Nanobody recognition of a BlaI/MecI/CopY family regulator

The target is a BlaI/MecI/CopY family transcriptional regulator from Oscillospiraceae: MKKTALTKSESEVMYLLWHTDRALSAAEMVALSPQKTWKDSYIHLMVNSLLKKGMITPAGFVKTLRNYARTFAPCMTEEEYAQLQLRDTTIQDPALVAPFLSAMIDTADDPASMIDELIAMLQKKREKLAAKKQT

The starting nanobody, numbered sequentially along its chain, is: QVKLQESGGGLVQPGGSLRLSCASSVPFVILYPVGWYRQAPGKQRELVAGIDRRGSAVYADSVKGRFTISRDDAKNTVFLQMNSLTTEDTAVYYCNADIRYRGGIDEYWGQGTQVTVSS

Computed backbone of the complex, before any changes:
Amino acid sequence: MKKTALTKSESEVMYLLWHTDRALSAAEMVALSPQKTWKDSYIHLMVNSLLKKGMITPAGFVKTLRNYARTFAPCMTEEEYAQLQLRDTTIQDPALVAPFLSAMIDTADDPASMIDELIAMLQKKREKLAAKKQT
Amino acid sequence: QVKLQESGGGLVQPGGSLRLSCASSVPFVILYPVGWYRQAPGKQRELVAGIDRRGSAVYADSVKGRFTISRDDAKNTVFLQMNSLTTEDTAVYYCNADIRYRGGIDEYWGQGTQVTVSS
Repeated sequence: MKKTALTKSESEVMYLLWHTDRALSAAEMVALSPQKTWKDSYIHLMVNSLLKKGMITPAGFVKTLRNYARTFAPCMTEEEYAQLQLRDTTIQDPALVAPFLSAMIDTADDPASMIDELIAMLQKKREKLAAKKQT
Repeated sequence: QVKLQESGGGLVQPGGSLRLSCASSVPFVILYPVGWYRQAPGKQRELVAGIDRRGSAVYADSVKGRFTISRDDAKNTVFLQMNSLTTEDTAVYYCNADIRYRGGIDEYWGQGTQVTVSS
């Protein structure tokens, strides 16, 4: 990718796209972001920036009131992006992973729920790794 | 370098047919969707038909049932078959596609082809 760093506003758009089960138009991104930190008019600049960064791709068309609008989908999963971020940070040392996670849990609004979700995720990854070795 | 080239426009009588073609000048994967747009004098450019990577097509209400978008992925070419033309279809027709290049995605527009429906 030409540039992998996302602004706060771009990260908000990517989070929306990763957690929506379909491609979205620019207008839909605005409409589905009621708590956004950016002005509606900025959406077109952000879409263009995300396209140039290789984070999103045109996917299709969605019906609007008057016609159709282009829709956009992520080029990578949220997990794939997180992997790229980890490779670019100082926490690439496995020994630092546990202290980092502990700190995140300590600052979470609902630490018990966060712990339960992490356990479930780790179990799924262990299962995937066991299946990959058999094939 | 990268060019989208429309062809197939011209003068046709009401009720006639035309077939437009949009081809890429470079041998690389064209990213979908591909759209045909038109602009009549004094009006804004509007989508006429679009096709996504899976081959799913959409049409503006004004052309539905008369126009058909299709593709030939091996030749990097998208077609617009226009039947039962009326004077309301008179416009410059443009194709638009996104083309993956150097690890990014760039949007391209053709120069346009004039379609004139006149008796």

All structures and binding effects described here are predicted by a model, not observed in experiments.

1. The first nanobody mutant combines p.Pro33Thr and p.Val34Pro in CDR1 with p.Gly50Asp and p.Asp52Glu in CDR2. Computed binding goes down, and the starting design remains the current lead. Binder Pro33 originally lies along the target strand from Pro58 to Phe61, which the other three residues only graze. The mutant cannot be placed reliably, so its contacts are unknown. A new charge beside target Phe61 or a backbone strained by proline could be responsible.

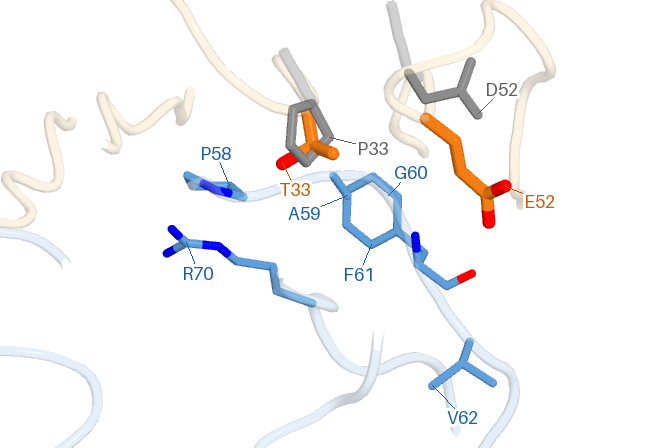
Changes p.Pro33Thr and p.Asp52Glu are overlaid on the earlier pose near target Pro58 to Val62 and Arg70, with old side chains gray, new ones orange and target residues blue. Here and below, any dashes link polar atoms that lie close in one sampled model; the text goes by what most predictions agree on, which may be fewer bonds.

2. With p.Asp106Asn in CDR3, computed binding goes up, and this mutant becomes the current lead. The aspartate has no lasting contact, whereas the asparagine brushes target Lys52. Elsewhere, binder Tyr32 settles against target Pro58, and binder Glu107 adds packing to its salt bridge with target Arg70. Removing the charge may therefore act indirectly, by changing how the loops sit.

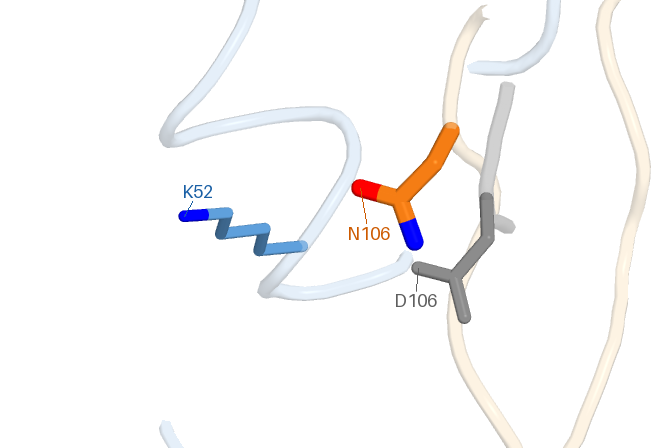
Change p.Asp106Asn is shown with target Lys52.

3. This mutant carries p.Gly50Trp, p.Ile51Trp and p.Val58Asp in CDR2, plus p.Asp98Met in CDR3. Computed binding drops sharply. In the current lead, binder Val58 rests against target Phe61 and Tyr68, and binder Asp98 forms a salt bridge with target Arg70. No dependable pose emerges, but several explanations are plausible: two bulky rings arrive near target Phe61, a charge replaces a nonpolar contact, and methionine cannot form the salt bridge.

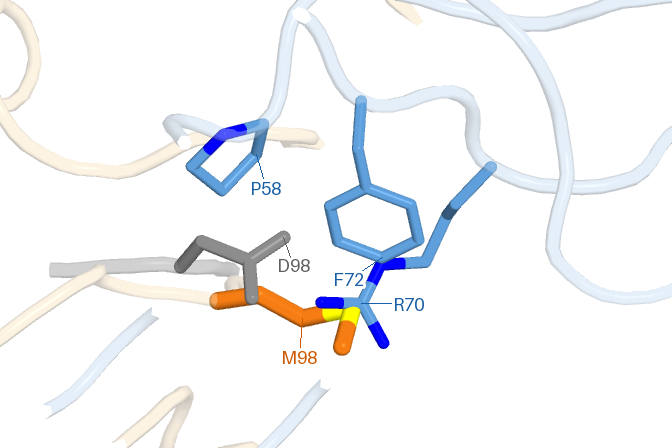
Change p.Asp98Met is overlaid on the earlier pose beside target Pro58, Arg70 and Phe72.

4. Changes p.Gly35Ala in CDR1, p.Ile51Val in CDR2, and p.Asp98Glu and p.Gly103Pro in CDR3 together send computed binding far down. Beforehand, binder Gly35 and Ile51 lightly touch target Phe61, and binder Gly103 skims target Lys52. Glutamate keeps the charge that pairs with target Arg70 but lengthens its reach, while replacing two glycines restricts the backbone. Either could spoil the fit, though the mutant's placement is too uncertain to tell.

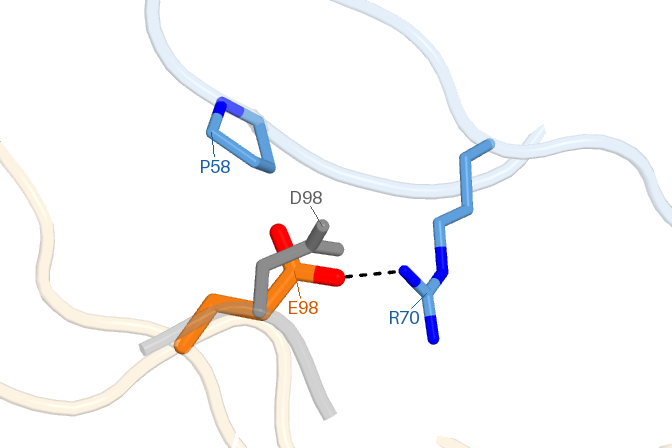
Change p.Asp98Glu is shown with target Pro58 and Arg70.

5. When p.Pro33Glu in CDR1 joins p.Ile51Tyr and p.Tyr59Met in CDR2 and p.Glu107Asp in CDR3, computed binding falls steeply. The changes put a charge where binder Pro33 covers a largely nonpolar target strand, and shorten an acid that reaches target Arg70. They also alter residues at the edges of target Phe61 and Tyr68. Without a trustworthy pose, the loss cannot be traced to any one of them.

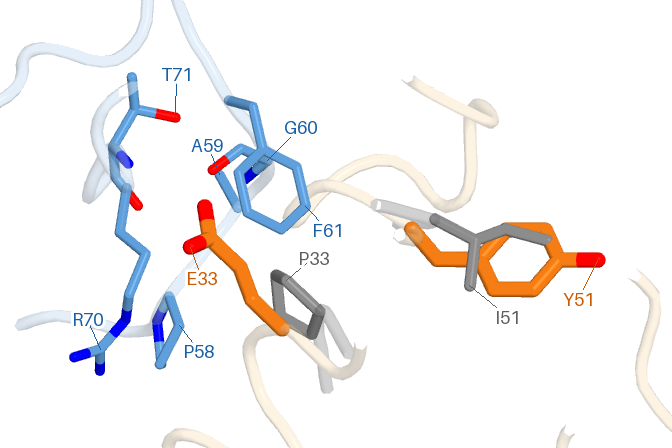
Changes p.Pro33Glu and p.Ile51Tyr are overlaid on the earlier pose near target Pro58 to Phe61 and Arg70.

6. The next mutant has p.Tyr32Leu, p.Val34Ile and p.Gly35Leu in CDR1, with p.Tyr59Arg in CDR2. Computed binding goes down by a wide margin. Binder Tyr32 loses the ring that lies on target Pro58, while the other changes affect glancing contacts with target Phe61 and Tyr68. There may be no room for leucine in place of glycine, but the model finds no convincing arrangement in which to check this.

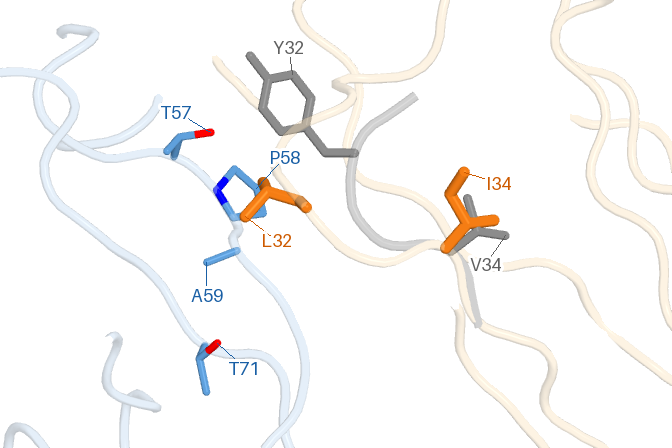
Changes p.Tyr32Leu and p.Val34Ile are overlaid on the earlier pose near target Thr57, Pro58, Ala59 and Thr71.

7. Made alone, p.Pro33Thr in CDR1 raises computed binding and is carried forward. Proline spans target Pro58, Ala59, Gly60 and Phe61, whereas threonine keeps only Pro58 and Phe61 as packing partners. Binder Glu107 also loses its packing against target Arg70, so the contacts do not explain the gain. A small hydroxyl-bearing side chain may suit the polar groups near this strand. The loss in mutant 1 evidently depends on the accompanying changes.

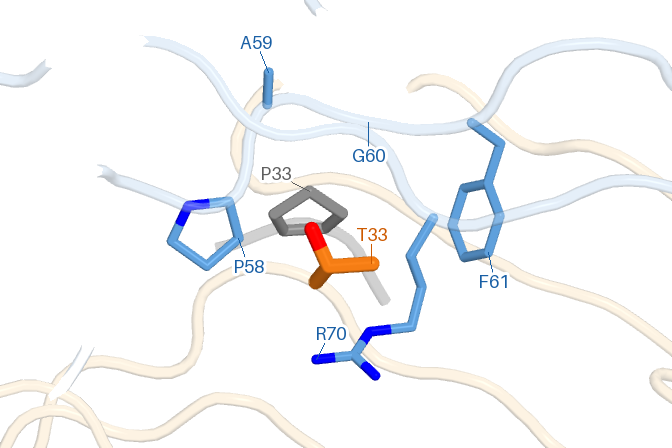
Change p.Pro33Thr is shown with target Pro58 to Phe61 and Arg70.

8. Change p.Tyr32His in CDR1 brings a large fall in computed binding and is not kept. Both rings lie against target Pro58, so the contacts offer no clear cause. Aromatic faces often pair well with proline, and the smaller, more polar histidine may do so less effectively in this setting.

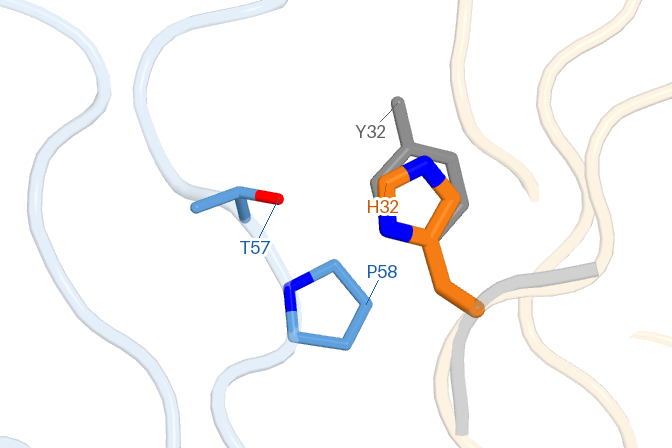
Change p.Tyr32His is shown with target Thr57 and Pro58.

9. Here p.Phe28Asp and p.Tyr32His in CDR1 accompany p.Arg100Glu and p.Gly104Thr in CDR3. Computed binding goes up, and all four enter the current lead. Binder Thr104 presses against target Lys52, which glycine only grazes, and binder Glu107 regains its packing with target Arg70. Binder His32 stays on target Pro58. Binder positions 28 and 100 make no persistent contact before or after, although their added negative charge may complement this lysine- and arginine-bearing site. No single change can take the credit, but a histidine that is costly alone is acceptable in this company.

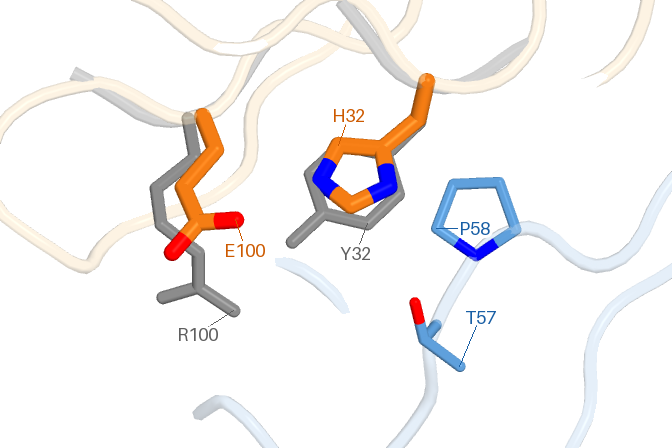
Changes p.Tyr32His and p.Arg100Glu are shown with target Thr57 and Pro58.

10. With p.Asp52Gly in CDR2, computed binding goes down. The aspartate skims target Ala59, Gly60 and Phe61, while glycine keeps no regular contact. Those light touches may matter, or glycine may loosen a loop that the aspartate helps to shape.

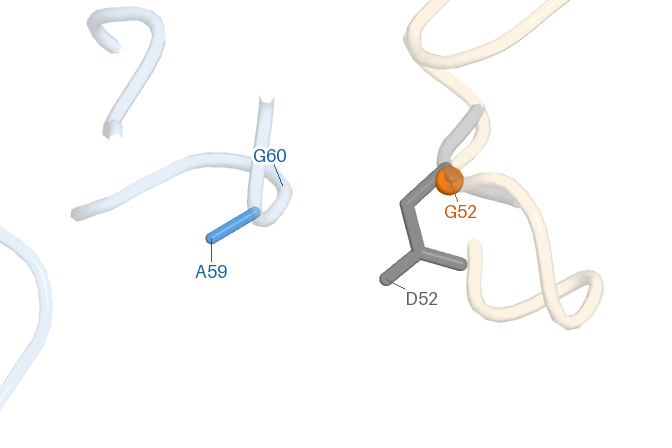
Change p.Asp52Gly is shown with target Ala59 and Gly60.

11. The CDR1 change p.Thr33Ile lowers computed binding. In the current lead, threonine is packed against target Phe61 alone, whereas isoleucine also reaches target Pro58, Gly60 and Arg70. Broader contact brings no predicted benefit, perhaps because the larger side chain crowds the site or lacks a useful hydroxyl.

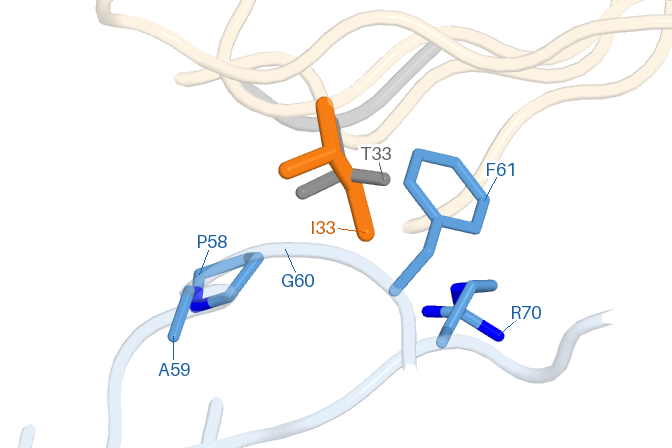
Change p.Thr33Ile is shown with target Pro58 to Phe61 and Arg70.

12. At the same position, p.Thr33Val drives computed binding far down. Valine meets target Pro58 and Ala59 as well as Phe61, but two contacts with the target helix disappear: binder Thr104 with Lys52, and binder Ile105 with Leu51. Valine is close to threonine in size and shape, so the missing hydroxyl is a likelier explanation than bulk for both this mutant and the isoleucine one.

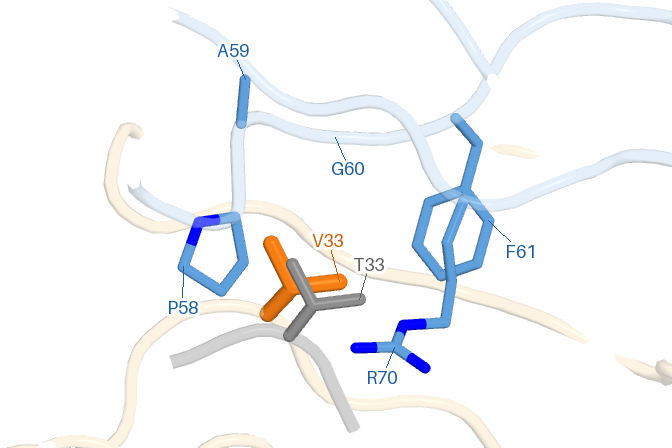
Change p.Thr33Val is shown with target Pro58 to Phe61 and Arg70.

13. After p.Tyr59Gln in CDR2, computed binding is essentially unchanged, and the current lead keeps its tyrosine. Either side chain makes only marginal contact with target Tyr68, suggesting that the binder does not need an aromatic ring here.

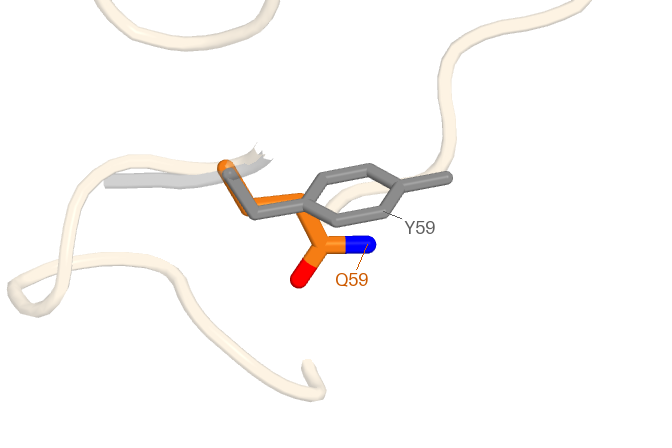
Change p.Tyr59Gln is shown with no target residue close enough to be drawn.

14. The CDR3 change p.Asp98Asn takes computed binding down. Asparagine still rests on target Pro58, but a hydrogen bond replaces the salt bridge to target Arg70. Binder Glu107 also loses both its salt bridge and its packing with that arginine. In exchange, the arginine gains hydrogen bonds with binder Thr33 and, through a backbone contact, binder Asn96, while Thr33 recovers packing against target Pro58. These neutral interactions apparently cannot make up for the lost charge pairing.

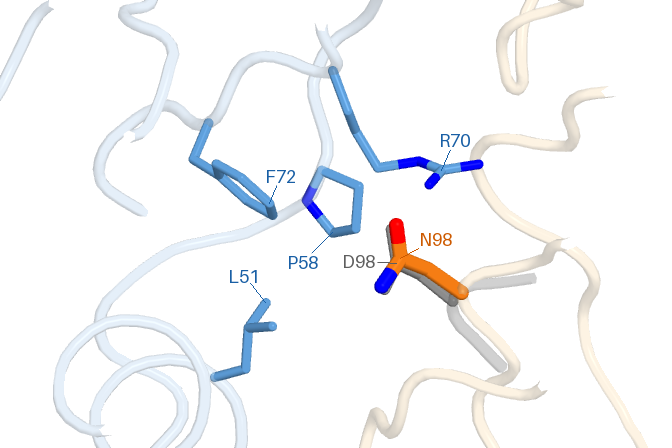
Change p.Asp98Asn is shown with target Leu51, Pro58, Arg70 and Phe72.

15. This mutant combines p.Gly50Tyr, p.Asp52Ser and p.Val58Leu in CDR2 with p.Asn106Asp in CDR3. Computed binding goes down heavily. Binder Gly50 and Val58 both adjoin target Phe61, so larger residues could crowd that ring. The mutant also removes binder Asp52 and reverses the change from mutant 2. Its position on the target is unresolved, and the effects cannot be separated.

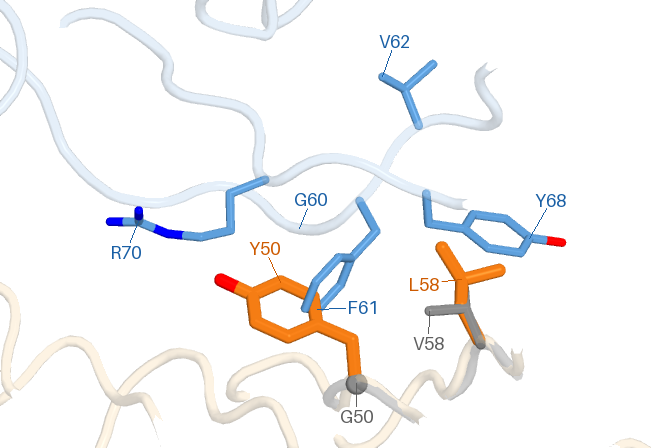
Changes p.Val58Leu and p.Gly50Tyr are overlaid on the earlier pose near target Gly60, Phe61, Val62, Tyr68 and Arg70.

The best design overall is mutant 9, which carries p.Phe28Asp, p.Tyr32His, p.Pro33Thr, p.Arg100Glu, p.Gly104Thr and p.Asp106Asn. Its computed binding is far above that of the starting nanobody, and its interface is predicted with moderate confidence.

Its sequence is: QVKLQESGGGLVQPGGSLRLSCASSVPDVILHTVGWYRQAPGKQRELVAGIDRRGSAVYADSVKGRFTISRDDAKNTVFLQMNSLTTEDTAVYYCNADIEYRGTINEYWGQGTQVTVSS

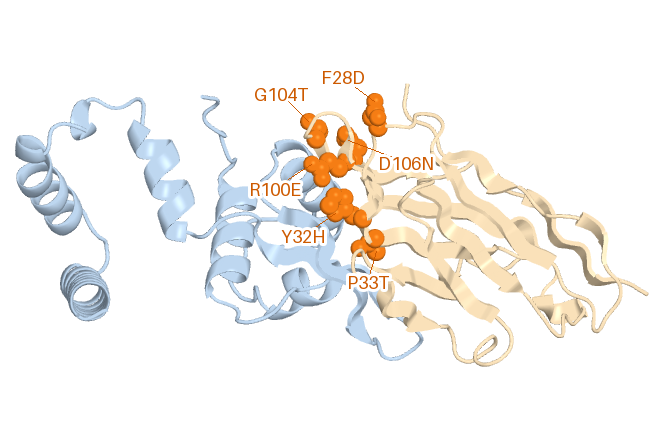
The whole final complex shows the target in pale blue and the binder in pale orange, with side chains that differ from the start as orange spheres.

The predictions favor a binder that covers the target's nonpolar strand residues and offers negative charge to its Arg70. Binder Leu47, in the framework, and Val58 supply aliphatic surfaces for target Phe61 and Tyr68, and Leu47 adds a backbone hydrogen bond to target Asn67. Binder Asp98 and Glu107 pair with the arginine, with the clearest evidence for an acid at position 98. At binder position 33, small, polar threonine is preferred to proline, isoleucine or valine. A ring at binder position 32 covers target Pro58, while binder Thr104 and Ile105 meet the target helix at Lys52 and Leu51. At the binder's margins, the predictions prefer asparagine to aspartate at 106 and aspartate to glycine at 52.

They argue against neutralizing binder Asp98, replacing Thr33 with a purely hydrophobic residue, or introducing His32 on its own. Every mutant that replaces binder Gly35 or Gly50 also loses computed binding, though always alongside other changes, so keeping these positions small beside target Phe61 is a precaution rather than an established requirement.